# Mutating a minibinder against a nuclear transport factor 2 family protein

The target was a nuclear transport factor 2 family protein from Burkholderiaceae: MEDHLLILHLLQDYLDALHKGDATSLSEVFDADAAVIGMVRGEAVHKPVATYLDGVANRKSPQALGEPYRMQILSVQVVGHIASANVHVPLLGNNYYNFLSLRKRDGRWWIVNKLYAHVDT

The starting design was a 92-residue minibinder: SEELEEELEELREEALERLGFTEEEFEEMVEQAREYLEAIEFGINPGFLEGSEALRRRLRRLEERGEDVSNAPGDANRLYLAILDVLAKMER

Co-folded model of the target and the binder:
Amino acid sequence: MEDHLLILHLLQDYLDALHKGDATSLSEVFDADAAVIGMVRGEAVHKPVATYLDGVANRKSPQALGEPYRMQILSVQVVGHIASANVHVPLLGNNYYNFLSLRKRDGRWWIVNKLYAHVDT
Amino acid sequence: SEELEEELEELREEALERLGFTEEEFEEMVEQAREYLEAIEFGINPGFLEGSEALRRRLRRLEERGEDVSNAPGDANRLYLAILDVLAKMER
């Protein structure tokens, strides 16, 4: 139960940081060696988290553009020191879904992989 | 405990006075939070409802009146997580 609640708080911090475009807060929930992997409009994306964070820092955020916050946590599953989370991330004109892998290290949870795609509607 | 009940009452006041929930909507959020904690305690992976249906109805009402809700869902989600935290402590 405790780890599940810790992960829920981490995910809320993650989503809020995405909405605000707060790359510093985002960097605090990702493992430094994390990968961001996805498919955007038929093109494969594979980048280190540091490259992803630079992109967040150098774009106008959803908040700055006045976009409504419509992000949702969909599910969390915890097994010992590993976890998986699904979140719905509509932002900047894209209907993204994120599948996040997490691990516990030194009493703290970290995102180690973000797998994502958008879905047309 | 009395301290935890006071924490829950503070969250109720925030919900009603600052975030614009009705009494009924707050009570629904608390019940959904209890159900969520029970499900994960028994190893069921429930779909997480970001807040409750009451939360979604509240936000639609604000939007229909033309109020600025661009950050309101984030505040409501943190309220729901705070309710979960208090309820989880009460179960110990």

The site combined the target's N-terminal helix (His4, Leu5, Leu8, His9 and Gln12, preceded by Met1) with a loop and strand running from Pro68 to Gln77. The binder approached it with helices 2 and 4 and with the loops carrying its Phe48 and Ser70. All structures and binding effects described here were computed by a prediction model, and none was measured at the bench.

Each step mutated the working design, meaning the best one found up to that point.

## Around the start of the target helix

Step 1 was Y36T. Binder Tyr36, on helix 2, had hydrogen-bonded to target His4 and rested against both His4 and Leu8. The mutation was expected to reduce affinity sharply and was discarded. Thr36 made no lasting contact with the target, probably because threonine holds its hydroxyl too close to the backbone to reach as far as tyrosine.

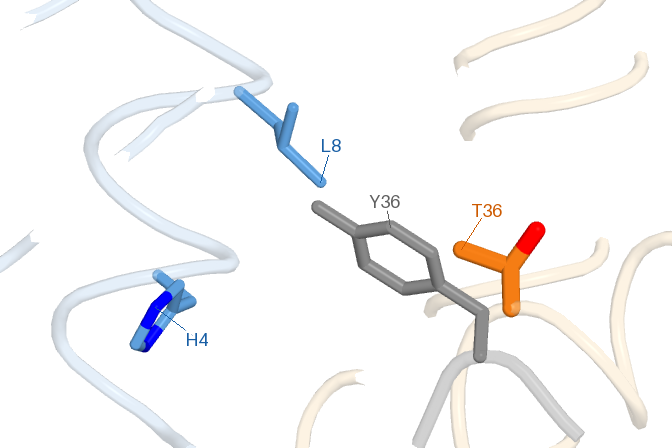
Y36T beside target His4 and Leu8, with the old side chain in gray, the new one in orange and target residues in blue. Only one of the repeated predictions is pictured each time, with dashes for its possible hydrogen bonds; the text counts only contacts that most of the models share.

Step 2 tried E50L+A88F. Binder Glu50 had leaned on target Gln72, while Ala88 only grazed target Met1 and Leu5. The pair was predicted to be neutral and was not kept. Phe88 reached target Glu2 and Leu5, but Leu50 lost touch, and binder Phe48 came off target Leu8 and Ile73. Gains and losses may have cancelled.

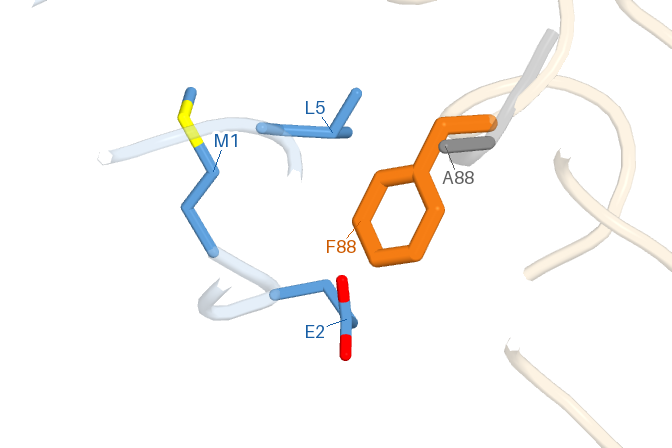
A88F with target Met1, Glu2 and Leu5.

In step 3, Y36F+E41M removed the binder hydroxyl that bonded to target His4 and replaced a glutamate lying against target Met1. The result was a poorer predicted binder. Phe36 retained only target Leu8, Met41 scarcely reached target Met1, and binder Asn45 bonded to the histidine instead. Together with step 1, this suggested that the tyrosine's hold on that histidine mattered, although E41M could share the blame.

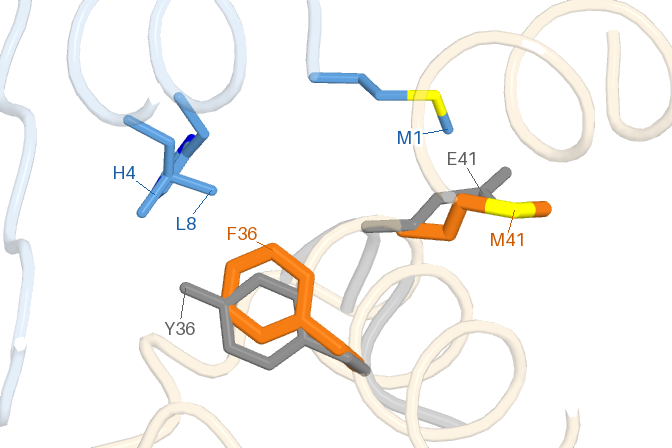
Y36F+E41M near target Met1, His4 and Leu8.

## Between the target helix and strand

Step 4 introduced N77Q on helix 4, where binder Asn77 had sat against target Gln12. This was expected to enhance affinity, and it became the working design. Binder Gln77 hydrogen-bonded to target Gln12 and the Ile73 backbone, and it packed against target Gln72 and Ile73. The extra methylene probably let the same amide group span helix and strand. Nearby, binder Ser70 and Asn71 gave up hydrogen bonds to target His19 and Gln63, and the serine settled on target Pro68.

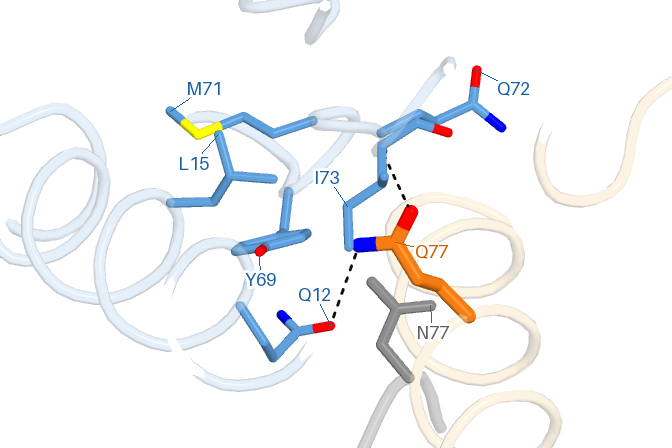
N77Q among target Gln12, Met71, Gln72 and Ile73.

Step 5, R78N+L81F+D85H, stayed on helix 4. Arg78 had formed a salt bridge with target Asp16, Leu81 had covered target Leu8, His9 and Gln12, and Asp85 had hydrogen-bonded to that histidine. The variant was expected to be a much weaker binder. The salt bridge disappeared, neither Phe81 nor His85 engaged target His9, and binder Leu49 displaced Phe48 on the strand. Losing several anchors at once was a plausible cause, but their shares could not be separated.

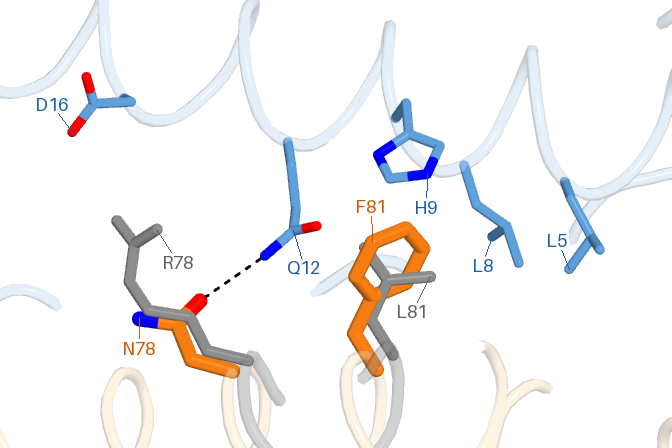
L81F and R78N facing target Leu8, His9, Gln12 and Asp16.

## The binder loops and the strand edge

Step 6 combined L37V+F48V. Binder Leu37 had touched target Met1. Phe48 had nestled among target Leu8, Ile73 and Leu74, pairing its backbone with that of Leu74. The combination was predicted to be deleterious. Val37 kept its contact, but Val48 touched only target Leu74, and the backbone bond passed to binder Leu49. Valine was probably too small to fill the space between helix and strand.

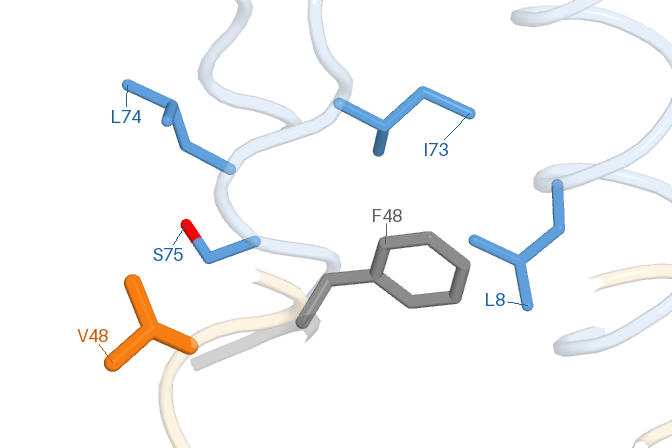
F48V with target Leu8, Ile73, Leu74 and Ser75.

Step 7 made F21Y+G51D+S70I. Of these binder loop residues, only Ser70 had a steady partner, target Pro68. The set was expected to reduce affinity. Ile70 stayed on the proline and added a backbone hydrogen bond to target Arg70, while binder Leu49 took over target Leu8 and Ile73 from Phe48. Replacing a flexible glycine may have reshaped that loop, though G51D was not tested alone.

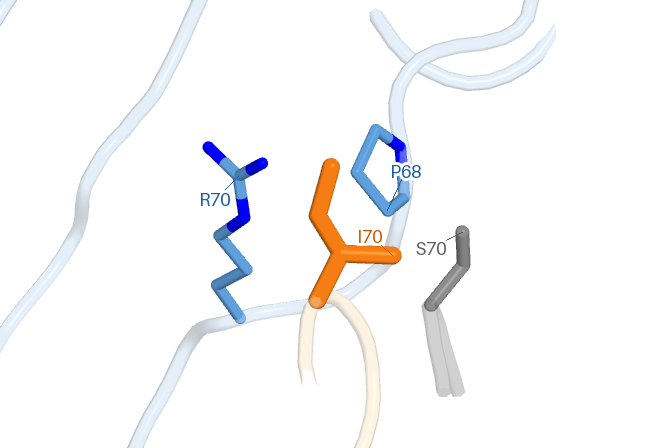
S70I next to target Pro68 and Arg70.

Step 8 was P73L, at a helix 4 proline that only brushed target Gln72. Predicted affinity was essentially unchanged, so the working design stood. Binder Leu73 lay against target Arg70 and Gln72, and binder Ser70 formed a backbone-to-backbone bond with target Tyr69. Meanwhile, binder Phe48 stopped packing against target Leu74, which may have offset those gains.

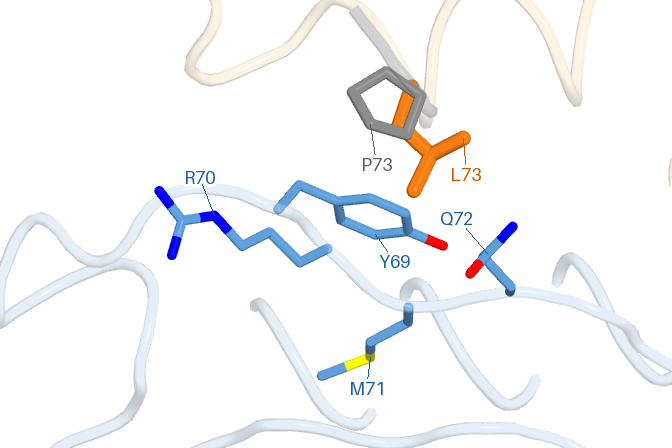
P73L alongside target Tyr69, Arg70, Met71 and Gln72.

In step 9, F48R+S70T+N71H replaced the binder's ring on target Leu8, Ile73 and Leu74, its serine on Pro68 and an asparagine that skimmed Tyr69. This gave a poorer predicted binder. Arg48 hardly met the strand, where binder Leu49 again stepped in. Thr70 paired backbones with target Tyr69, and His71 found no partner. A charged group at position 48 likely suited the hydrophobic patch badly.

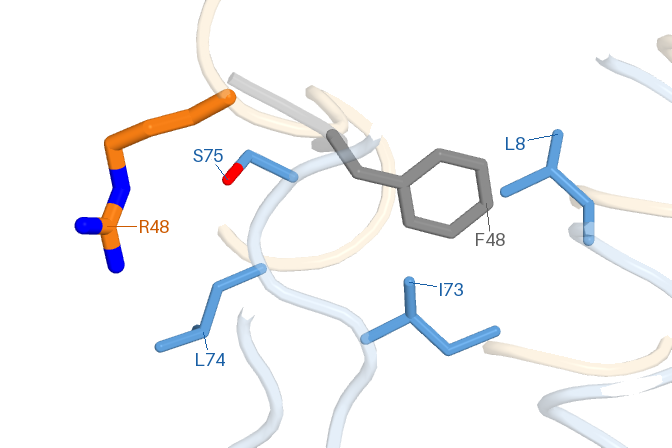
F48R near target Leu8, Ile73, Leu74 and Ser75.

Step 10 applied I40G+E41S+N45I to binder residues that had touched target His4, Met1 and Gln77, respectively. A weaker binder was expected from this set. The pose shifted, with Ile45 taking Phe48's place on target Leu8, Ile73 and Leu74, and the backbones of Gly40 and Ser41 bonding to target His4. The patch seemed able to accept another hydrophobic group, but the rearrangement apparently cost more than it returned.

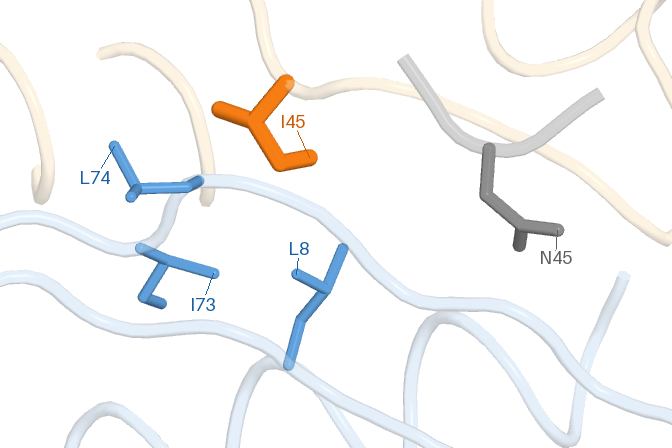
N45I with target Leu8, Ile73 and Leu74, the old binder overlaid on the new pose.

## The target loop and the rim of the site

Step 11 tested L4A+V69T+P73L. Binder Leu4 and Val69 had no stable target contacts, and Pro73 just reached target Gln72. The trio was predicted to be beneficial and joined N77Q in the working design.

As in step 8, binder Leu73 met target Arg70 and Gln72, and binder Ser70 paired with the backbone of target Tyr69. This time, binder Phe48 kept its packing on target Leu74. Since P73L alone had been neutral, Ala4, Thr69 or both presumably helped indirectly, as neither engaged the target.

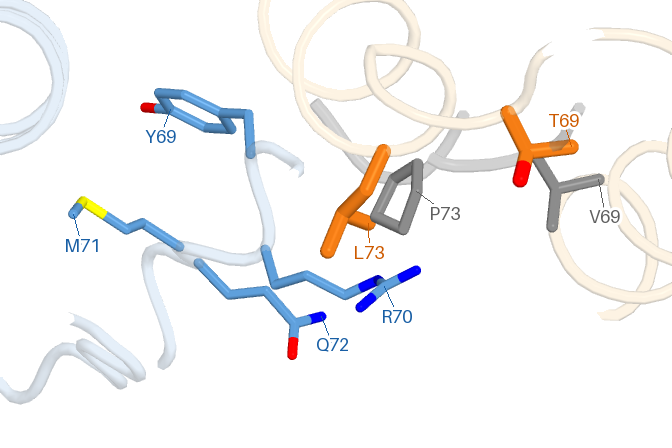
P73L and V69T by target Tyr69, Arg70, Met71 and Gln72.

Step 12 was I40K+S70E+R92A. Binder Ile40 had rested on target His4 and Ser70 on target Pro68, while Arg92 had a glancing contact with target Glu2. The variant was a far poorer predicted binder. Lys40 touched target Met1 and His4, Glu70 preserved the serine's contacts, and Ala92 made none, so the contacts did not explain the drop. Partial burial of the new charges was one possibility.

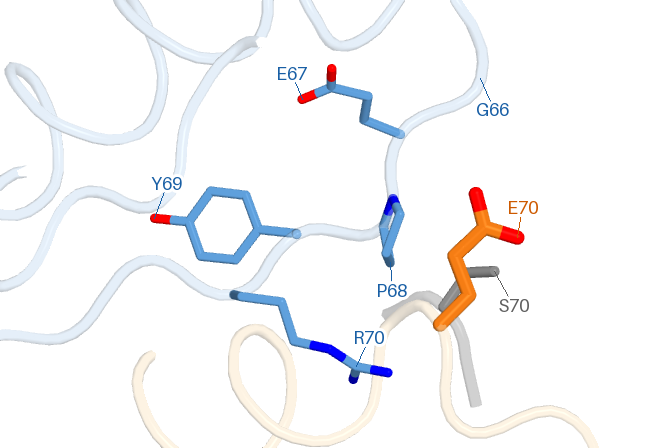
S70E beside the target loop from Gly66 to Arg70.

Step 13 paired N45Y+N71L. Binder Asn45 had lain against target Gln77, and Asn71 had grazed target Tyr69. No real change in affinity was expected, and the pair was set aside. Tyr45 added target His4 and a hydrogen bond to the backbone of target Val78, while Leu71 had no partner. However, binder Ser70 lost its bond to target Tyr69 and binder Gln77 exchanged partners, perhaps evening the balance.

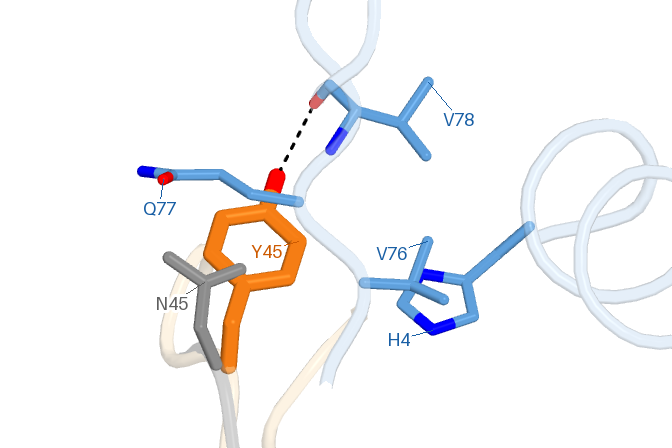
N45Y with target His4, Val76, Gln77 and Val78.

## Along binder helix 4

Step 14, F48V+Q77N, changed two binder residues that spanned the target's helix and strand: Phe48 on Leu8, Ile73 and Leu74, and Gln77, bonded to Gln12 and the Ile73 backbone. The pair was expected to reduce affinity. Val48 held the strand but missed target Leu8, and Asn77 bonded only to the backbone of target Met71. Both side chains were probably too short, in line with steps 4 and 6. A new salt bridge from binder Glu63 to target Arg70 did not make up the difference.

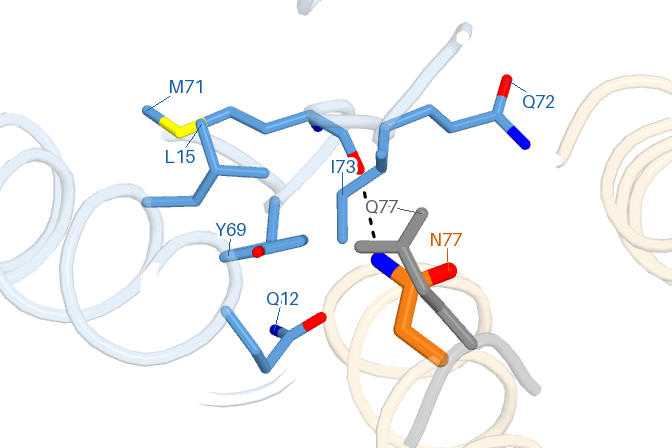
Q77N among target Gln12, Met71, Gln72 and Ile73.

Step 15 tried L81M+L84F. Binder Leu81 had contacted target Leu8, His9 and Gln12, whereas Leu84 only skirted target Leu5 and Leu8. The change was predicted to be strongly deleterious. Met81 lost target Gln12, and Phe84 packed against both target leucines. So modest a contact change hardly accounted for the result, though crowding by the ring or methionine's flexibility might have contributed.

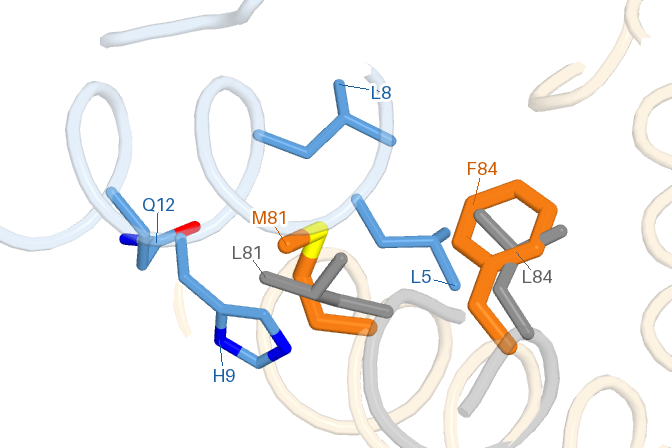
L81M+L84F against target Leu5, Leu8, His9 and Gln12.

Step 16 made R78Q, at the binder arginine that touched target Gln12 and formed a salt bridge with Asp16. It was predicted to be neutral and was not adopted. Gln78 only brushed target Gln12, and binder Gln77 moved a hydrogen bond from that residue to the backbone of target Met71. The salt bridge therefore looked dispensable, making its loss an unlikely sole cause of the outcome in step 5.

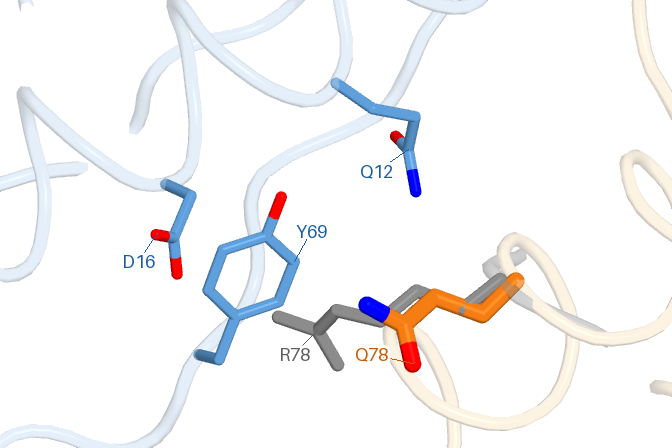
R78Q with target Gln12, Asp16 and Tyr69.

Step 17 combined R58W+R78Q. Binder Arg58, on helix 3, had no persistent target contact, and Arg78 still engaged target Gln12 and Asp16. This was a better predicted binder and became the working design. Trp58 did not engage the target either, and the interface changed much as in step 16. That comparison pointed to R58W, at least alongside R78Q. The contacts offered no reason, though an effect on the binder's own fold was possible.

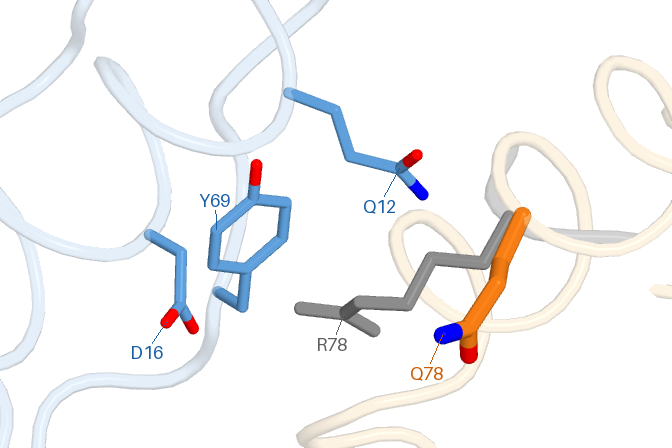
R78Q in the double mutant, near target Gln12, Asp16 and Tyr69.

## The interface as a whole

The best design carried L4A+R58W+V69T+P73L+N77Q+R78Q and was expected to be a far stronger binder than the start: SEEAEEELEELREEALERLGFTEEEFEEMVEQAREYLEAIEFGINPGFLEGSEALRRWLRRLEERGEDTSNALGDAQQLYLAILDVLAKMER

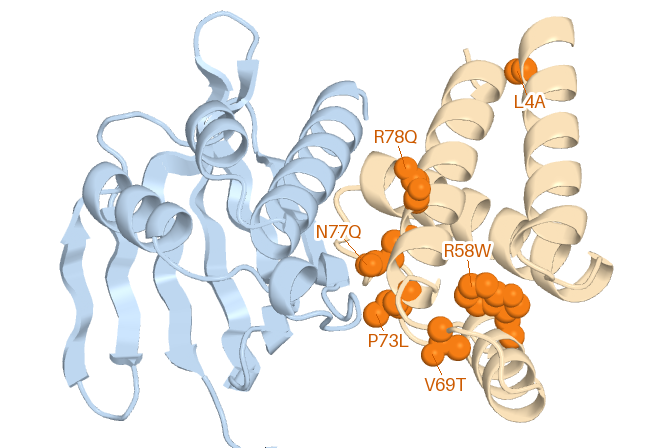
The final complex, with the target in pale blue, the binder in pale orange and mutated side chains as orange spheres.

Along the target helix, the predictions favored binder Tyr36, long enough to hydrogen-bond to target His4 and reach Leu8, with aliphatic Leu37 and Ile40 around target Met1 and His4. They also favored keeping binder Leu81 over target Leu8, His9 and Gln12, with Asp85 as a polar partner for that histidine. At the strand, they preferred a large hydrophobic residue, binder Phe48, covering target Leu8 and Ile73 and pairing backbones with Leu74, plus a glutamine at binder position 77 to reach the target backbone. Binder Leu73 extended the interface to target Arg70, but appeared in an improvement only alongside mutations that made no target contact.

The models disfavored shortening binder positions 36, 48 or 77, placing charges at 40, 48 or 70, and swapping the leucines at 81 and 84 for bulkier or more flexible residues. Apart from those at 36 and 77, these warnings came from combined mutations and were less certain. Extra contacts at the rim brought no predicted benefit when they disturbed existing ones.